# Mutating a nanobody against a Legionella sensor kinase

The target is a sensory histidine kinase/response regulator from Legionella, possibly just one domain of it. The binder is a nanobody.

Target sequence: MENNQGKRSSDALENKPDLLNLANFPLLNEQAGLNTANSKSVLAEMLTIMVNDSLPNDLARMKEAHDLNDWESTQNIAHKIKGGAVYLGTVRLKMACQHLEHYWKSGHSELLEPLYQQVITVINDSLEAMNDWLEKHG

Starting nanobody: EVQLVESGGGVVQPGGSLRLSCVASRIISIDNLMAWYRQTPGNQRDWLATITRGGSTFYADSVKGRFTVSRDNAKNTVYLQMNSLRPEDTALYYCRDNRYGYWGQGTLVTVSS

Computed backbone of the complex, before any changes:
């Protein structure tokens, strides 16, 4: 009985639009990245690999999976991107990927497409922010 | 409009050297992050090297110690010096501007005996 009653909170489920509002999360938290890297020079190397190699490759793989309507692979790639984002301080990217992953795992499908499009947008915005940081500090 | 032009590709024997050039035309400033990639048929482009605004250089493991990226701002040109070339270095080589994401048309390097 409790499981059925615990699912009836429509306010919790109707907060799905909050999954699509990431404005409060920064694109790049420099201090979080420095906590991992311990120096600006190491952070510059890590961000360079992210912007030139790993993130563009993961973006391409994610788009390919999405084009095949393969949501399991799409969210698995989001999970991989989230892991790197936690590490480098790309907080909004972490949250975008986490929201898509968790929504997929919930078994609902109505927001998969808008959550995916949010990940694509935030990937591009994060690449710009990382490139801006590298232009300034690299 | 053509924004980046690679040149310097050709046929070379294993162990040989080539220097590739990437001339940025028009409004691209090469003091942004500039990168070199290569691609073989049926594969994604592989990142090779990057030079930053401050002059730091970073390399993929596959080319460390053999390839050197450099920049001449007066000529608006980025270079890739490739030494100790191997047959597996045969590829189409591209430069890329990180700021705007432009790619050149590519220059072919063939390493064969």

The target's site is mostly helical. One stretch includes A44, E45, T48, I49, N52 and D53, and another runs from N131 to the chain's last residue, G138. The nanobody meets it with all three CDR loops and with framework residues Y37 and W47. Numbering is sequential along each chain, not by an antibody scheme.

All structures and binding effects here come from a prediction model, not from experiments. Each design is compared with the template, the best sequence so far.

## 1. L33->I and T50->I

In the nanobody's CDR1, L33 rests against the target's L134 and E135. In CDR2, T50 touches target T48 and hydrogen-bonds to target N52.

Predicted binding is greatly reduced, and the complex has no reliable arrangement. Isoleucine lacks threonine's hydroxyl, which may matter beside N52, but either mutation could be responsible.

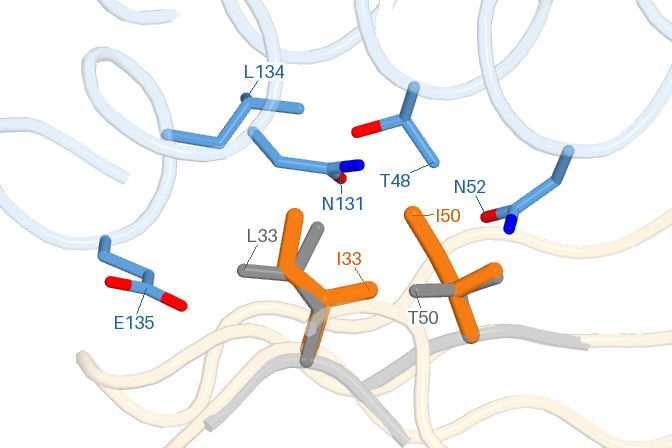
L33->I and T50->I overlaid on the template's pose near target T48, N52, L134 and E135, with old side chains gray, new ones orange and target residues blue. Throughout, dashed lines are the polar contacts of just the one model drawn; some don't hold up in repeat predictions, and the text doesn't count them.

## 2. G55->Q and R99->H

G55 in CDR2 only grazes target G138, while R99 in CDR3 forms salt bridges with target D132 and E135.

The pair sharply reduces predicted binding, leaving the nanobody's placement uncertain. Histidine is shorter than arginine and mostly neutral, so it may serve this acidic patch poorly. Replacing glycine could also strain the loop.

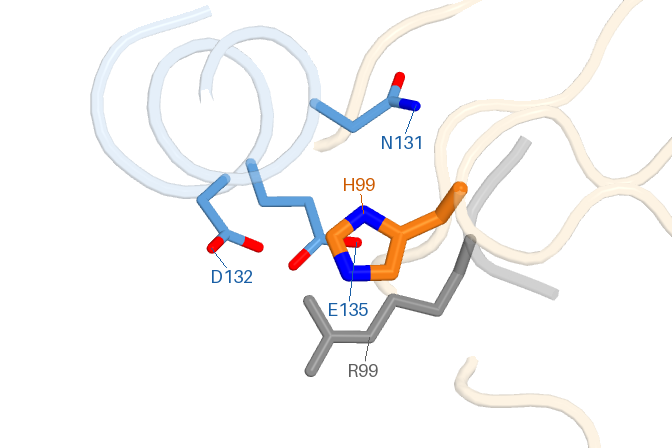
R99->H overlaid on the template's pose near target N131, D132 and E135.

## 3. G54->Q

G54 in CDR2 has no side chain and makes only faint contact with target G138.

Predicted binding improves, and this design becomes the template. Q54 now lies against G138. Elsewhere, the nanobody's S56 gains a hydrogen bond to that residue's backbone, and its K64 gains a salt bridge with target E45. Glutamine probably fills space at the end of the target's helix and helps settle the loop.

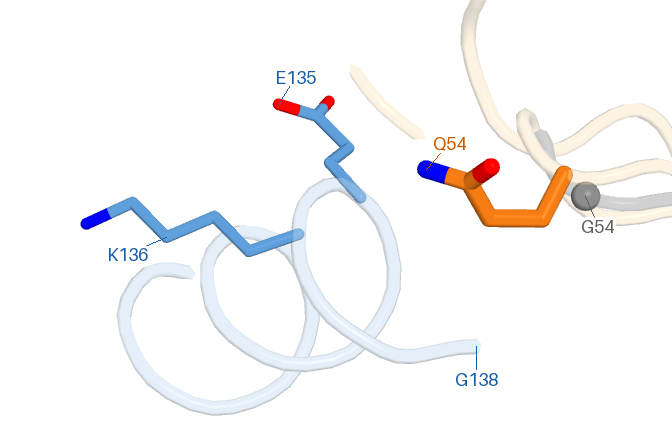
G54->Q beside target E135, K136 and G138.

## 4. R53->D and F58->R

Both positions are in CDR2. In the new template, R53 leans on target E135, and the F58 ring covers target A44, E45 and T48.

Here predicted binding is much reduced, with no dependable binding mode. Aspartate would put negative charge near E135, and arginine would replace a flat nonpolar ring with a flexible charged chain. Either could hurt.

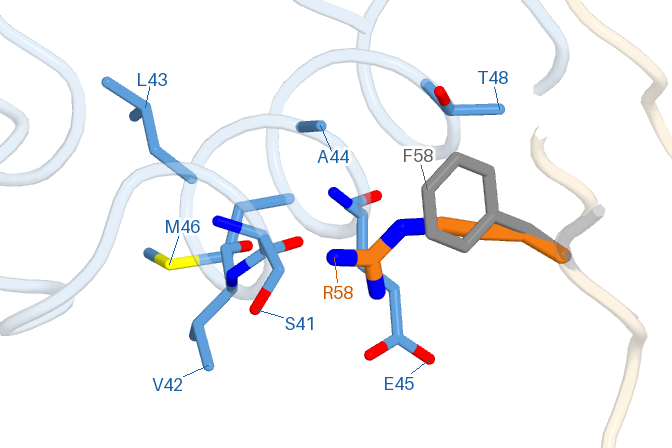
F58->R overlaid on the template's pose near target A44, E45 and T48.

## 5. L33->V and R53->K

L33 sits against target L134 and E135, and the nanobody's R53 also contacts E135.

Together the mutations improve predicted binding, so both enter the template. V33 keeps leucine's partners with a smaller side chain, while K53 retains the positive charge but only brushes E135. Less bulk may let the loops sit more comfortably, though the contacts neither explain the gain nor show which mutation supplies it.

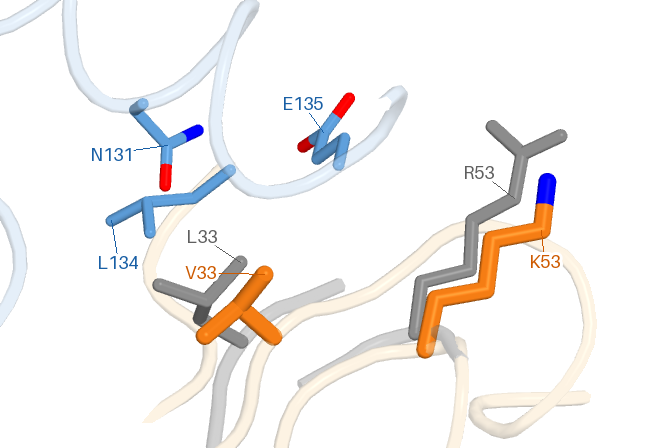
L33->V and R53->K near target N131, L134 and E135.

## 6. Q54->N and R99->H

In this template, the nanobody's Q54 touches target G138 and hydrogen-bonds to the backbone of target E135 and K136. Its R99 forms a salt bridge with E135.

The result is a large reduction in predicted binding. N54 still touches G138, but its hydrogen bonds shift to the backbone of target H137 and G138. H99 touches and hydrogen-bonds to E135 without a salt bridge. In the nanobody, K53 moves against E135, and Y37 loses its hydrogen bond to target N52. The shorter side chains may pull the interface out of register, though their effects cannot be separated.

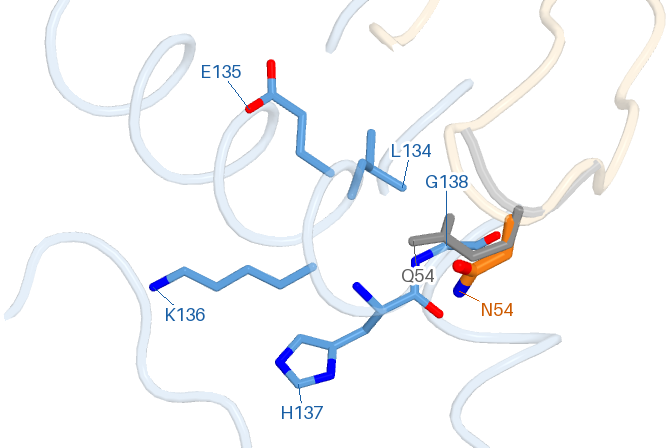
Q54->N beside target E135, K136, H137 and G138.

## 7. F58->H

The nanobody's F58 lies across target A44, E45 and T48.

Predicted binding is reduced, and the template stays as it is. H58 touches the same residues, so no partner is lost. Its smaller, more polar ring probably makes a poorer cover for the methyl and methylene groups on this helix face.

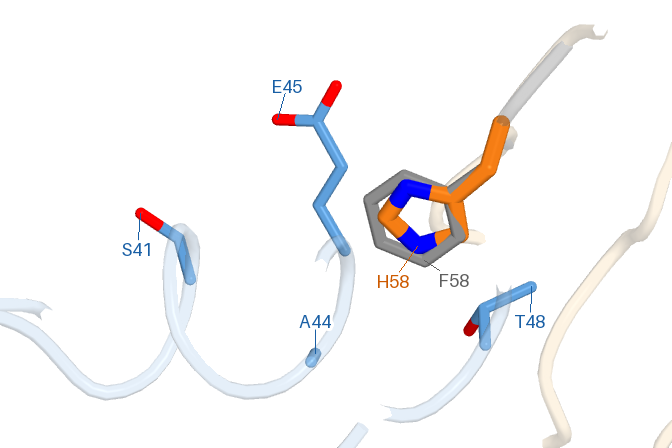
F58->H against target S41, A44, E45 and T48.

## 8. Q54->H and N98->H

Q54 hydrogen-bonds to the target backbone at E135 and K136 and touches G138. In CDR3, N98 hydrogen-bonds to target N52 and N131, linking the two stretches of the site.

With these histidines, predicted binding is heavily reduced and the docking becomes uncertain. A rigid ring may be unable to reproduce the hydrogen-bond geometry of an amide, at either position or both.

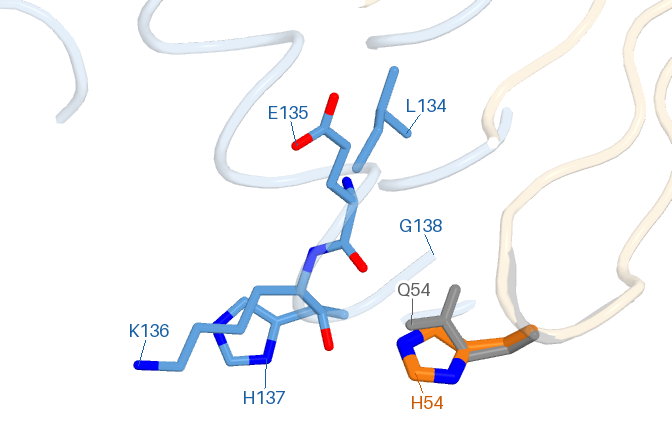
Q54->H overlaid on the template's pose near target E135, K136 and G138.

## 9. F58->L

This mutation also replaces the nanobody ring that covers target A44, E45 and T48.

Leucine greatly reduces predicted binding, and no convincing complex emerges. Being hydrophobic is evidently not enough. Since histidine costs less, a flat aromatic shape seems to matter here, with phenylalanine adding a broader nonpolar face.

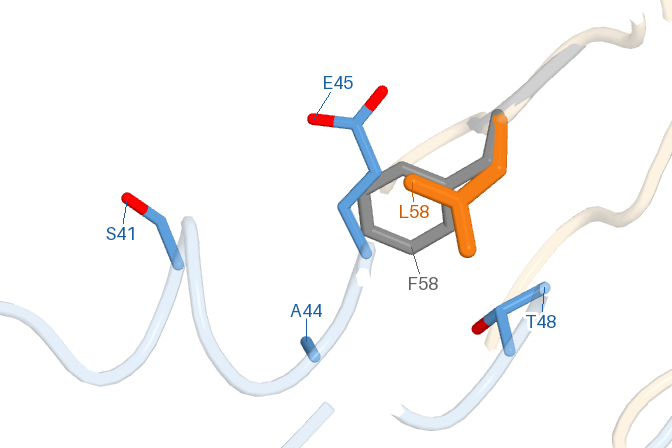
F58->L overlaid on the template's pose near target A44, E45 and T48.

## 10. T50->I and S56->D

In CDR2, T50 touches target T48 and hydrogen-bonds to target N52, while S56 hydrogen-bonds to the backbone of target G138.

Predicted binding is steeply reduced, without a trustworthy pose. Each mutation removes a hydroxyl, and aspartate adds negative charge near the target's chain end. T50->I also appears in design 1, which makes it a suspect without isolating it.

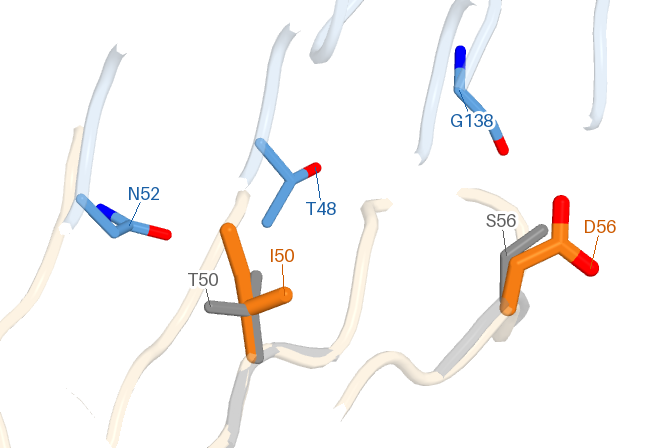
T50->I and S56->D overlaid on the template's pose near target T48, N52 and G138.

## 11. Q54->T

The nanobody's Q54 reaches the backbone of target E135 and K136 and rests against G138.

This mutation alone leaves predicted binding far lower and the pose unresolved. Threonine is probably too short to make glutamine's hydrogen bonds. Because glycine gave a defined complex earlier, reach is unlikely to be the whole story: threonine's branching near the backbone may also strain the turn.

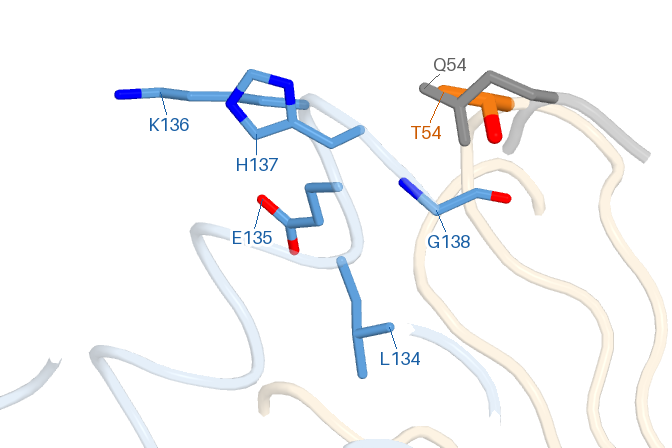
Q54->T overlaid on the template's pose near target E135, K136 and G138.

## 12. D31->N and N98->R

D31 in CDR1 lies at the fringe of the interface, just reaching target E135. The nanobody's N98 bridges target N52 and N131.

A large reduction in predicted binding follows, and the model cannot place the nanobody reliably. Arginine may be too long for the space between the target's asparagines, although D31->N could contribute too.

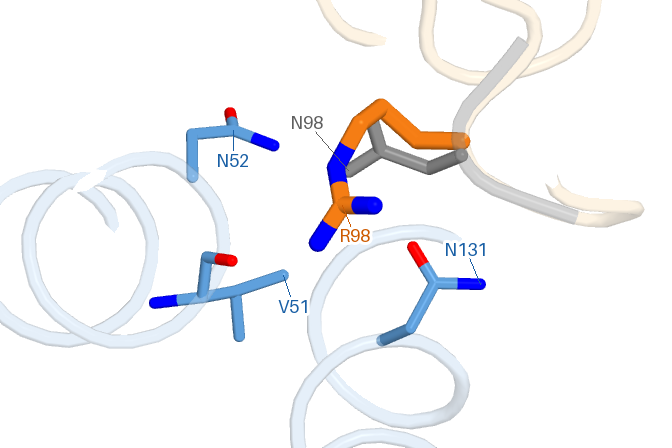
N98->R overlaid on the template's pose near target V51, N52 and N131.

## 13. F58->I and R99->E

The nanobody's F58 covers target A44, E45 and T48, and its R99 pairs with target E135.

Predicted binding is severely reduced, with no settled orientation. There are two plausible causes: isoleucine, like leucine, lacks an aromatic face, and glutamate would turn the attraction to E135 into repulsion.

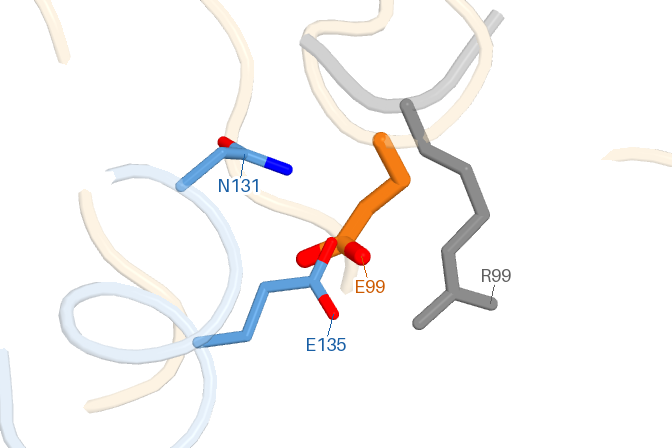
R99->E overlaid on the template's pose near target N131 and E135.

## 14. A35->S and S56->K

A35 in CDR1 makes glancing contact with target N52, and S56 in CDR2 hydrogen-bonds to the backbone of target G138.

For this pair, predicted binding is much reduced and the interface is ill defined. Lysine may be too long to replace serine's close-range bond, or a new hydroxyl at position 35 may disturb the polar network around N52.

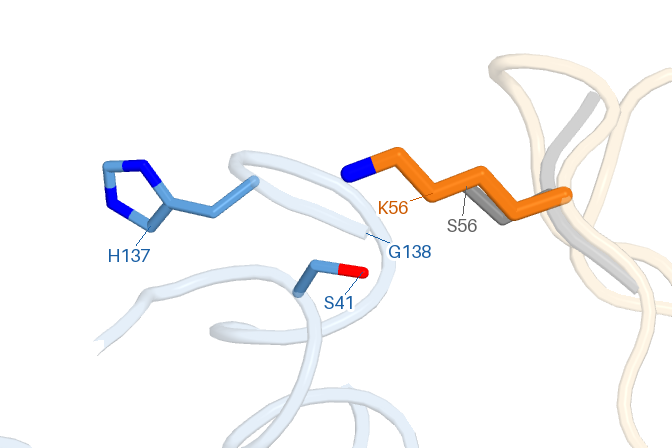
S56->K near target S41, H137 and G138.

## 15. N98->E

The amide of the nanobody's N98 hydrogen-bonds to target N52 and N131.

Glutamate by itself strongly reduces predicted binding, and no credible pose remains. It is longer, charged and unable to donate side-chain hydrogen bonds. Together with the histidine and arginine designs, this suggests a snug space suited to a small neutral amide.

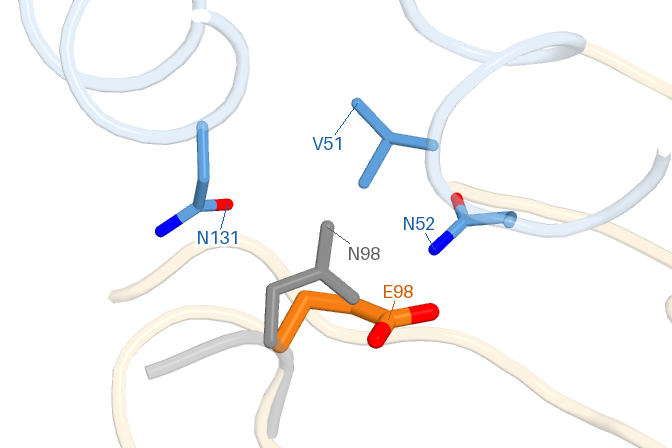
N98->E overlaid on the template's pose near target V51, N52 and N131.

## 16. T50->N and K53->H

In CDR2, T50 contacts target T48 and hydrogen-bonds to target N52, while K53 lightly touches target E135.

The mutations greatly reduce predicted binding and leave the binding mode in doubt. Asparagine can still hydrogen-bond but lacks threonine's methyl group and shape, and histidine gives up most of the positive charge near E135. Either might explain the loss.

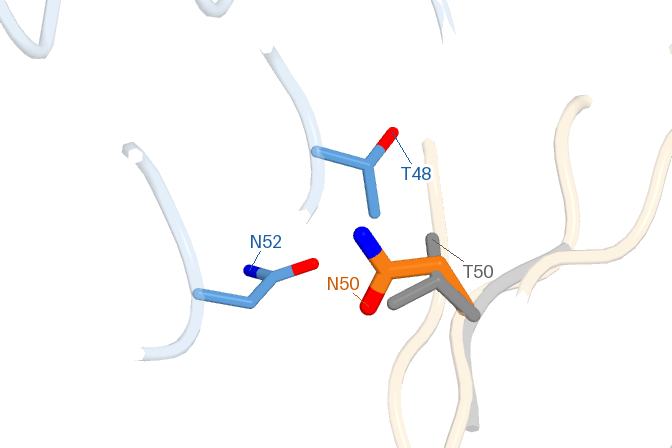
T50->N overlaid on the template's pose near target T48 and N52.

## What this target wants from a binder

The best design overall is design 5, which carries L33->V, R53->K and G54->Q. Its predicted binding is greatly improved over the starting nanobody, and its interface is modelled with confidence.

Final nanobody: EVQLVESGGGVVQPGGSLRLSCVASRIISIDNVMAWYRQTPGNQRDWLATITKQGSTFYADSVKGRFTVSRDNAKNTVYLQMNSLRPEDTALYYCRDNRYGYWGQGTLVTVSS

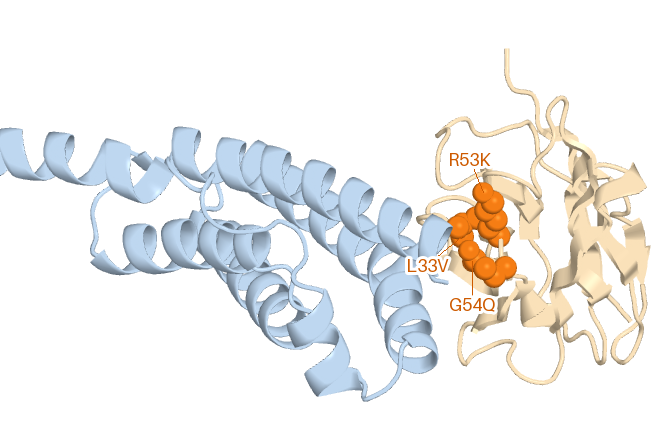
The final complex, with the target pale blue, the nanobody pale orange and the mutated side chains as orange spheres.

Single mutations give the clearest guidance. The predictions favor phenylalanine at nanobody position 58 over target A44, E45 and T48, glutamine at 54 to reach the target backbone at E135 and K136, and asparagine at 98 between target N52 and N131.

The favored design also surrounds target N52 with the nanobody's Y37, W47 and T50, with W47 extending over target T48, I49 and D53. Small hydroxyl side chains, T52 and S56, hold the backbone of target G138. Compact V33 lies against target L134 and E135, while R99 and K53 supply positive charge near E135. These preferences are less certain, because the positions were changed only in pairs or not at all.

The predictions argue against leucine or histidine at nanobody position 58, threonine at 54 and glutamate at 98. More tentatively, they discourage acidic side chains facing target E135 and replacing the nanobody's T50 or S56.